The target is the thiamine biosynthesis protein ThiS from Bacteroidota.

Target sequence: MQIKLNNQIKILAEQSTVQQLLDDVMFENQKGIAVAVNRNVIQKNNWKNHFLNQNDEVLIIKATQGG

Starting antibody Fv, numbered sequentially along each chain: VH: QVQLQQSGPRLVRPSQTLSLTCAISGDSIDSSYVLWSWIRQSPSRGLEWLGRTAAAFPGYNDYAVSVKSRITVNPDTSRNQFTLQLNSVTPEDTALYYCARDGDSDDEDGFDYWGQGTLVTVSS VL: QSALTQPASVSGSPGQSITISCTGTSSVLDDDDDVSWYQQHPDKAPKVLLYDTSKRPSGVSSRFSGSKSGNTASLTISGLQAEDQADYHCSSLLDDDEVVFGGGTKLTVL

The predicted pose of the binder on its target:
Amino acid sequence: MQIKLNNQIKILAEQSTVQQLLDDVMFENQKGIAVAVNRNVIQKNNWKNHFLNQNDEVLIIKATQGG
Amino acid sequence: QVQLQQSGPRLVRPSQTLSLTCAISGDSIDSSYVLWSWIRQSPSRGLEWLGRTAAAFPGYNDYAVSVKSRITVNPDTSRNQFTLQLNSVTPEDTALYYCARDGDSDDEDGFDYWGQGTLVTVSS
Amino acid sequence: QSALTQPASVSGSPGQSITISCTGTSSVLDDDDDVSWYQQHPDKAPKVLLYDTSKRPSGVSSRFSGSKSGNTASLTISGLQAEDQADYHCSSLLDDDEVVFGGGTKLTVL
């Protein structure tokens, strides 16, 4: 399965969630992170339940000033 | 040569809304991976982060719990600026207010650009 | 009272090294957390001095260094100079993504 992560192609296993994507690319420190899928913000409490689809556009922003 | 220029009134009466504007030059407010914050400073509480927005994420905001019920931070991409609205102010909201950029521009992090500061007095 | 504790003041003589501490609880500042440091001269906005605990932006002297051990981050200033007299603030992220600043440390160069 293929998605666009921060304007770059990323290959994922089928049925990957937002949480699984973050665990793959961010290791363990996920403070200060915001995620949008197809221009819709996905709240942190929904990351484990939001399944990604082929060609989804995913944008990740991380606050960097303290953490 | 990113510059953040603040504007807004310096005197606000109790119970009114404090409104400030931060205009950005040398960068675009909707740059990817960039966040925009308001921070205030007072002798009794030091530096306090109030909240942030990202213009690239419509509907994204994150606010300090202490002000969450009273604060709104809005981007305005057409004017390349973002605003602070703090409702129902009291004299305890008297502070020096800063806007600041947080982002991974050119691999430098933290609050790397700050506005000049606006001293806002809340008094009758 | 901030979730990050700094000494209210420190002092040193020109040429000395000094260290400013920034301490949180394990829920505020654990092994995976990073700290930023800001220098603030009187009547000026803060300026980022260090980020990611130990990294210096372009233009920041190598006399400034940072480290973290346990729940305490440290800013070390070597070869102290008169221009280093300023307030110093640490910051980190809380679990709910809020930014927290320490109470600040006034450095006096005698």
């Amino acid at each position: 399965m293929q998605i666009k992560l921060n304007n770059q192609i990323k290959i994922l296993a089928e049925q990957s969630t937002v949480q699984q994507l973050l665990d793959d690319v961010m290791f363990e420190n996920q403070k200060g992170i915001a995620v949008a899928v197809n221009r819709n913000v996905i709240q942190k409490n929904n990351w484990k339940n939001h399944f990604l689809n082929q060609n989804d556009e995913v944008l990740i922003i991380k606050a960097t000033q303290g953490g | 040569q990113v510059q953040l220029q603040q504007s807004g009134p310096r005197l606000v009466r109790p119970s009114q809304t404090l409104s400030l504007t931060c205009a950005i030059s040398g960068d675009s407010i909707d740059s990817s991976y960039v966040l925009w914050s308001w921070i205030r400073q007072s002798p009794s509480r030091g530096l306090e982060w109030l909240g942030r927005t990202a213009a690239a994420f419509p509907g994204y905001n994150d606010y300090a719990v202490s002000v969450k019920s009273r604060i709104t931070v809005n981007p305005d991409t057409s004017r390349n600026q973002f605003t602070l609205q703090l409702n129902s102010v009291t004299p305890e909201d008297t502070a020096l207010y800063y806007c600041a950029r947080d982002g991974d521009s050119d691999d430098e992090d933290g609050f790397d650009y700050w506005g000049q500061g606006t001293l806002v007095t809340v008094s009758s | 009272q901030s979730a990050l504790t700094q000494p209210a003041s420190v002092s040193g003589s020109p040429g000395q090294s000094i260290t400013i501490s920034c301490t949180g609880t394990s829920s505020v500042l654990d092994d995976d957390d990073d700290v930023s440091w800001y220098q603030q001269h009187p009547d000026k906005a803060p300026k980022v001095l260090l980020y990611d605990t130990s990294k210096r932006p372009s233009g920041v002297s190598s006399r400034f260094s940072g480290s973290k051990s346990g729940n305490t981050a440290s800013l070390t200033i070597s070869g102290l100079q008169a221009e280093d007299q300023a307030d110093y603030h640490c910051s980190s992220l809380l679990d709910d993504d809020e930014v927290v600043f320490g109470g600040g440390t006034k450095l006096t160069v005698l």

All structures and binding outcomes described here are computational predictions, not assay results.

The first mutant combines heavy Asp102Ser and light Leu94Tyr. Heavy Asp102 hydrogen-bonds to target Thr64 and rests against Ala63 and Gln65, while light Leu94 grazes target Lys31. This variant is predicted to lose much of its affinity. It cannot be placed reliably on the target, so the loss of the aspartate's hydrogen bonds is only one possible cause.

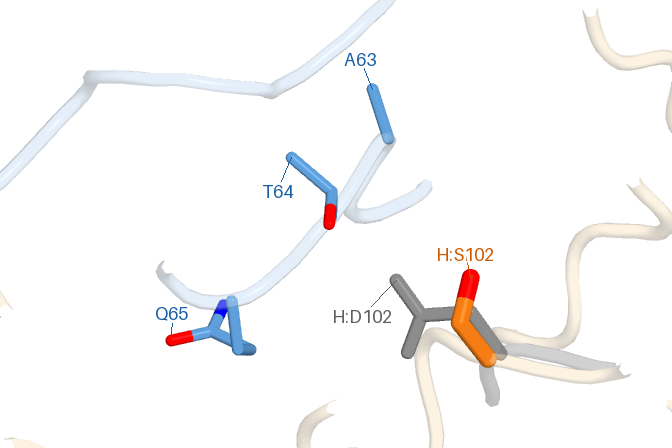
Heavy Asp102Ser, with the old side chain in gray, the new one in orange, and target Ala63, Thr64 and Gln65 in blue. In every panel, a dashed line is a polar contact in that particular model; some don't hold up in repeat predictions, and the text doesn't count them.

Light Ser36Gly, also made from the starting design, removes a side chain that hydrogen-bonds to the backbone of target Gln65 and touches Gly66. Modelled binding persists essentially unchanged. Glycine only brushes target Gln65 to Gly67, but new contacts may compensate: heavy Arg52 with target Ala63, heavy Asp102 with Thr64, and light Tyr38 with Gly67. The swap is not kept.

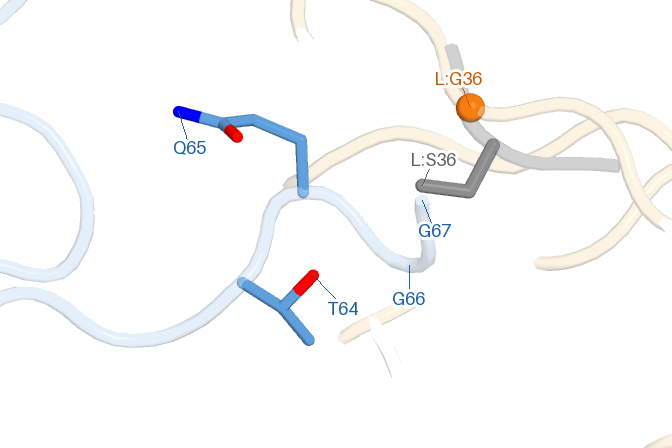
Light Ser36Gly beside target Thr64 to Gly67.

Light Asp32Arg is paired with light Leu94Val. Light Asp32 lies near the like-charged target Glu28 and hydrogen-bonds through its backbone to Asn29; the leucine skims target Lys31. The swaps render the binder less potent in the prediction. Although arginine might be expected to relieve the repulsion, no dependable structure emerges to show why the pair fares worse.

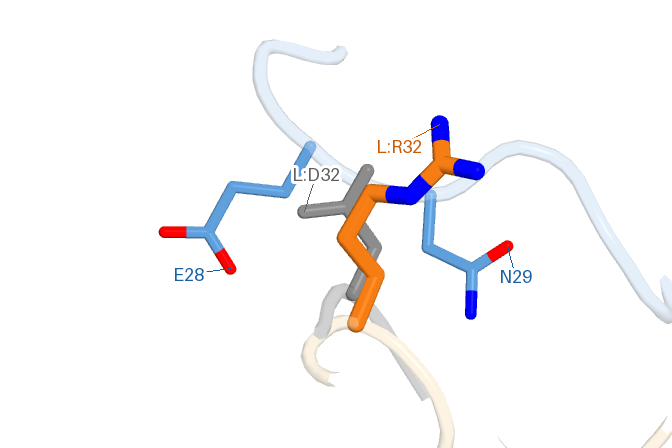
Light Asp32Arg near target Glu28 and Asn29.

The next mutant carries light Ser91Ile and light Asp97Gln. The serine faintly contacts target Gln65 and Gly66, whereas the aspartate hydrogen-bonds to the backbone of target Gly32 and forms a salt bridge with Lys44. The variant loses predicted affinity. Its geometry is uncertain, but either the missing charge or added bulk beside the target's C-terminal tail could contribute.

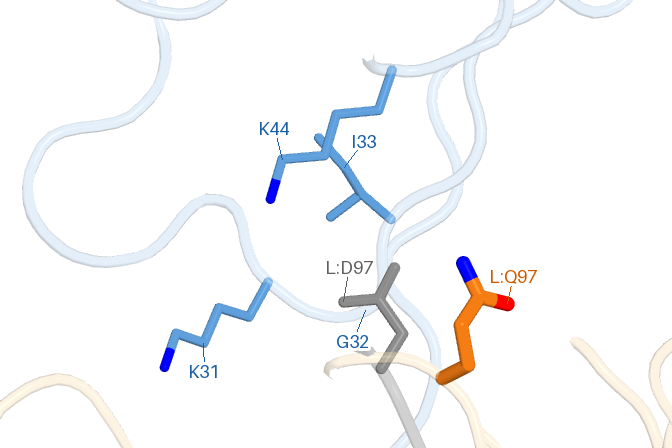
Light Asp97Gln with target Lys31, Gly32 and Lys44.

Heavy Arg52Ile and light Ser91Asn alter marginal contacts, the arginine's with target Ala63 and Gln65 and the serine's with Gln65 and Gly66. When both are applied, binding is expected to weaken. The bound arrangement is unresolved, and such faint original contacts do not explain the loss.

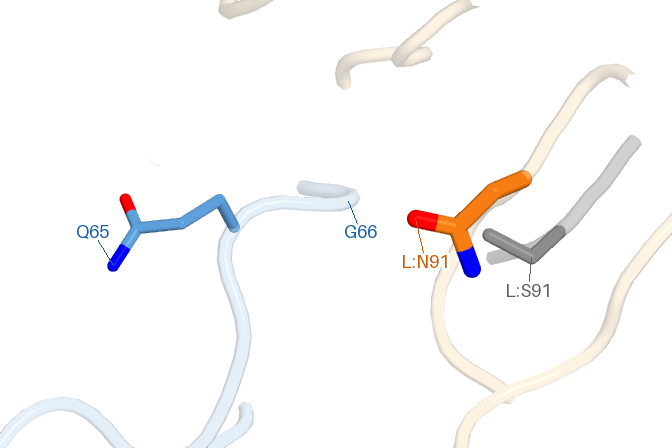
Light Ser91Asn beside target Gln65 and Gly66.

Heavy Asp102Glu lengthens the side chain that hydrogen-bonds to target Thr64, preserving its charge. The swap renders the binder less potent in the computation. No reliable complex results, but charge alone appears insufficient: the extra methylene may carry the carboxylate past its partners.

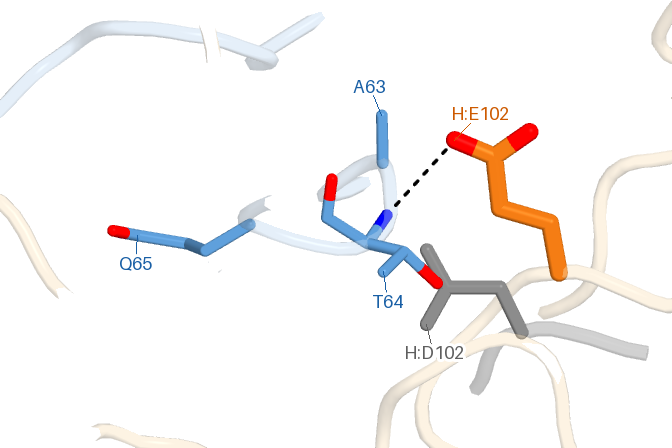
Heavy Asp102Glu with target Ala63, Thr64 and Gln65.

Heavy Tyr33Asn comes with light Ser91Gln. The tyrosine lies against target Asn6 and Leu59, and the serine sits at the edge of Gln65 and Gly66. This variant is predicted to lose affinity. With its placement in doubt, lost aromatic packing cannot be distinguished from crowding near the tail.

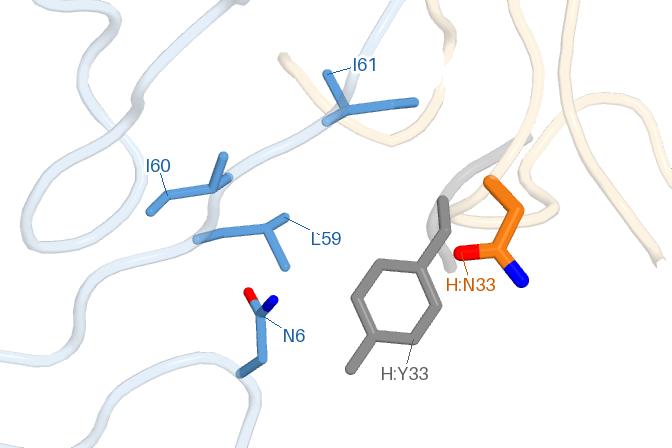
Heavy Tyr33Asn near target Asn6 and Leu59.

Heavy Phe57Ile replaces a ring covering a hydrophobic patch of target Ala34, Val35, Ala36, Val41, Leu59 and Ile61. With this swap, modelled binding strengthens. Isoleucine retains target Ala34, Ala36, Leu59 and Ile61, suggesting that a compact, branched side chain fits these strands better despite its shorter reach. This mutant replaces the starting design as the baseline.

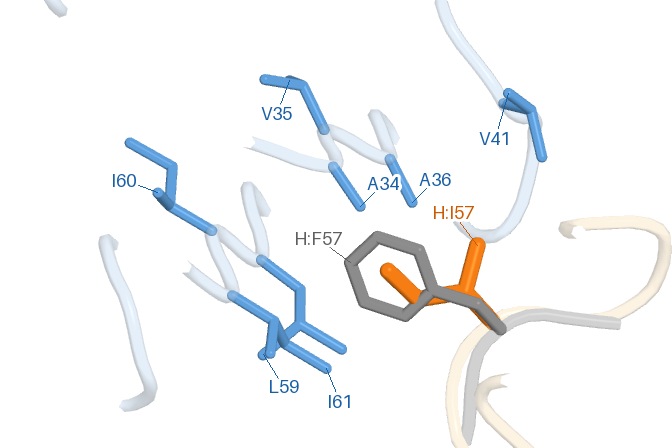
Heavy Phe57Ile against target Ala34, Ala36, Leu59 and Ile61.

Heavy Tyr33Asp removes a ring that, in this baseline, contacts target Asn6 and Leu59 and hydrogen-bonds to the Asn6 backbone. The swap leaves the binder with lower predicted potency. Aspartate merely grazes target Ile61, and its short, charged side chain is probably ill suited to this nonpolar surface.

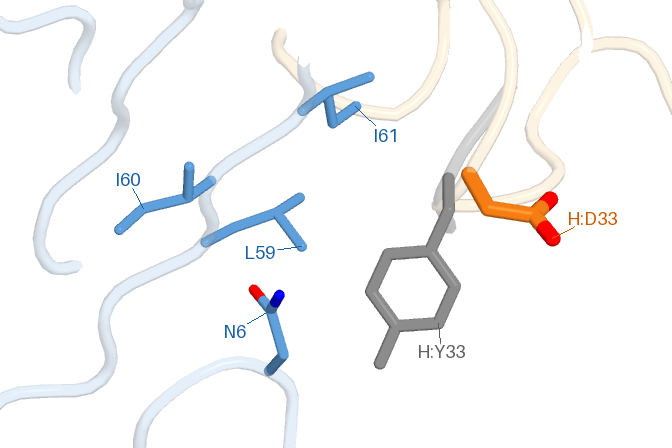
Heavy Tyr33Asp near target Asn6, Leu59 and Ile61.

Heavy Tyr33Phe and light Ser91Gln remove the hydroxyls that now hydrogen-bond to the backbones of target Asn6 and Gly66, respectively. The variant suffers a large loss of computed affinity. No trustworthy structure is available; either missing bond, or the bulk of glutamine, could be responsible.

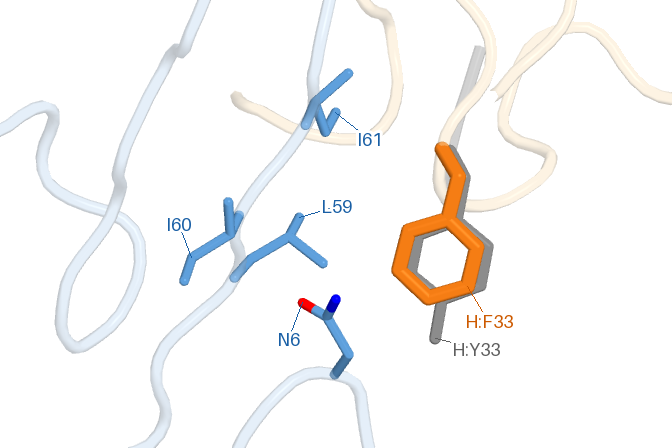
Heavy Tyr33Phe near target Asn6 and Leu59.

Light Asp33Glu extends a residue that forms a salt bridge with target Lys31 and a hydrogen bond with Gln65. When it is applied, binding is predicted to weaken. Glutamate keeps the salt bridge and leans on the lysine, but the Gln65 bond disappears, as does the bond from the light Leu93 backbone to target Lys31. The added length seems to disturb this polar network.

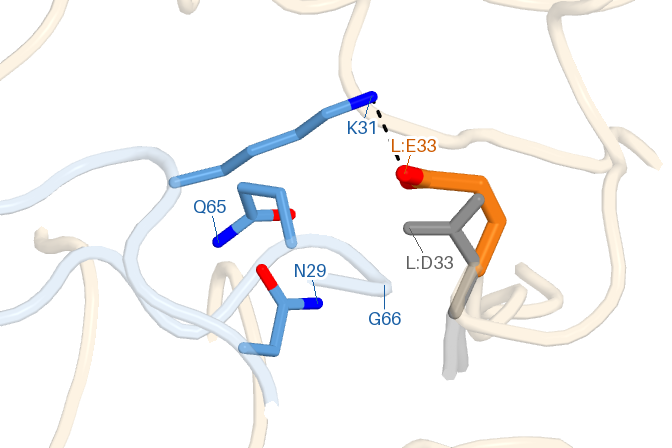
Light Asp33Glu with target Lys31 and Gln65.

Light Asp30Gly accompanies light Asp34Tyr. The first aspartate makes no lasting contact with the target, while the second touches target Gln65 and hydrogen-bonds to it through its own backbone. Together the swaps render the binder more potent in the model. Glycine stays out of contact, and tyrosine rests on target Gln65 and hydrogen-bonds to Glu28. New hydrogen bonds also reach the target backbone, from light Tyr38 and Ser91 to Gly67 and from the light Ser92 backbone to Gly66. Better seating of the tail and less negative charge near target Glu28 may both help, though neither swap is tested alone. Both enter the baseline.

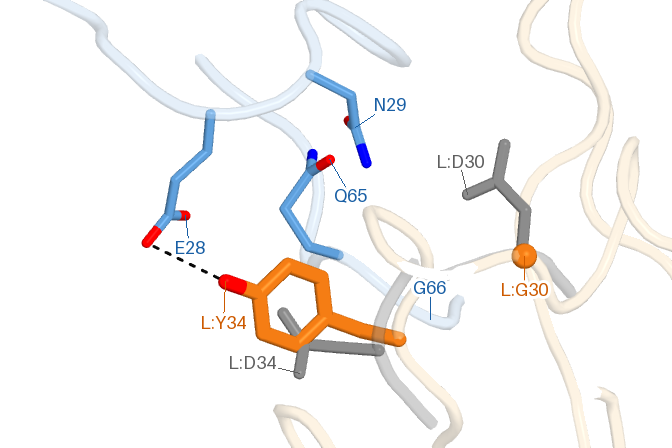
Light Asp34Tyr and Asp30Gly with target Glu28, Asn29, Gln65 and Gly66.

Heavy Gly110Tyr is combined with light Asp97Gly. The glycine backbone hydrogen-bonds to target Thr64, and the aspartate engages target Lys31, Gly32 and Lys44. The variant is predicted to lose affinity sharply. Its binding mode is unclear, but a ring may not fit where glycine sat, and deleting the carboxylate forfeits a salt bridge and a hydrogen bond.

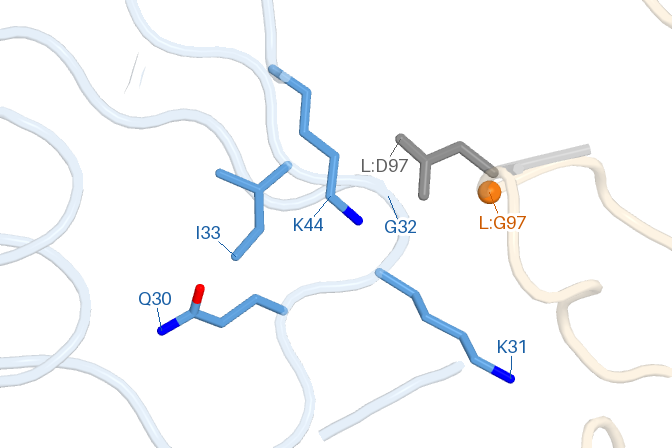
Light Asp97Gly with target Lys31, Gly32 and Lys44.

Heavy Leu35Met and heavy Tyr60Trp change a leucine lying on target Ile61 and Ala63 and a tyrosine lying on Ala34. With both applied, binding is expected to strengthen. Methionine additionally reaches target Ala34 and Lys62, and tryptophan adds Val41. Heavy Arg52 meets target Ala63, heavy Ile57 meets Val35, and heavy Asp104 forms a salt bridge with Lys62. Meanwhile, heavy Tyr33 loses its packing against target Asn6 and Leu59, and heavy Asp102 gives up a bond to Thr64 but still holds its backbone. Broader hydrophobic coverage plausibly outweighs these losses, although each swap's share is unknown. Both join the baseline.

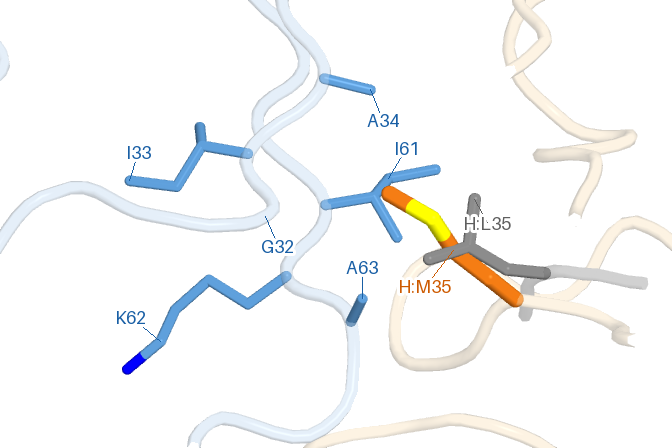
Heavy Leu35Met against target Ala34, Ile61, Lys62 and Ala63.

Heavy Asp104Asn and light Asp95Glu alter the salt-bridge partners of target Lys62 and Lys31, respectively. They leave predicted potency about the same. Asparagine has no stable contact, and glutamate only skims target Lys31 and Lys44, so these bridges may contribute little net binding. Neither swap is retained.

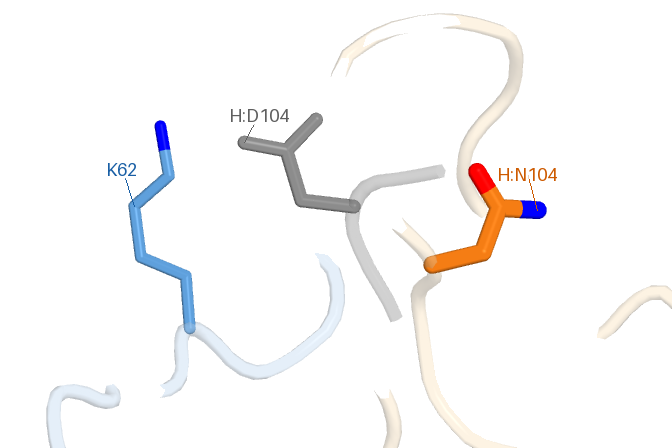
Heavy Asp104Asn near target Lys62.

The best design carries heavy Leu35Met, Phe57Ile and Tyr60Trp with light Asp30Gly and Asp34Tyr. It is predicted to bind far better than the starting design, with moderate confidence in the modelled interface.

Final sequence: VH: QVQLQQSGPRLVRPSQTLSLTCAISGDSIDSSYVMWSWIRQSPSRGLEWLGRTAAAIPGWNDYAVSVKSRITVNPDTSRNQFTLQLNSVTPEDTALYYCARDGDSDDEDGFDYWGQGTLVTVSS VL: QSALTQPASVSGSPGQSITISCTGTSSVLGDDDYVSWYQQHPDKAPKVLLYDTSKRPSGVSSRFSGSKSGNTASLTISGLQAEDQADYHCSSLLDDDEVVFGGGTKLTVL

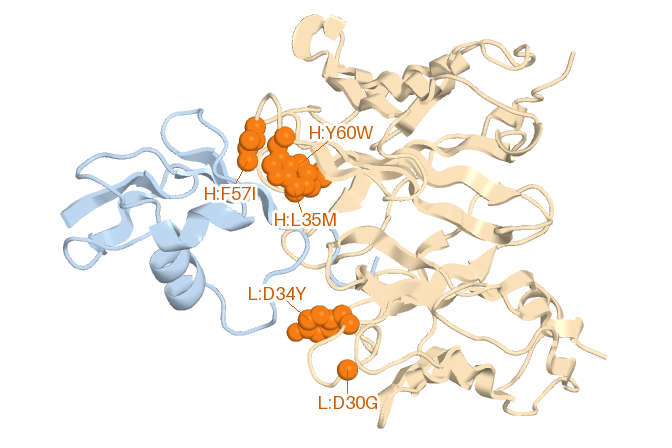
The final complex, with the target in pale blue, the binder in pale orange and the changed side chains as orange spheres.

The predictions favor hydrophobic coverage of the target strands around Ala34, Leu59 and Ile61: branched isoleucine at heavy 57, supported by methionine and tryptophan together at heavy 35 and 60. Along the target's tail, Thr64 to Gly67, they favor small hydrogen-bonding partners, notably heavy Asp102 and, less certainly, heavy Gly110 and light Ser91. Near target Lys31 and Gly32, short acidic side chains appear preferable at light 33 and probably 97, while tyrosine at light 34, paired with glycine at light 30, suits the region around target Glu28.

The predictions disfavor lengthening heavy Asp102 or light Asp33 and placing aspartate at heavy 33. Mutants that enlarge light Ser91 or heavy Gly110, or remove the acid at light 97, also fare worse, though always alongside another swap. Light Ser36 and the salt bridges from heavy Asp104 and light Asp95 appear more tolerant of change.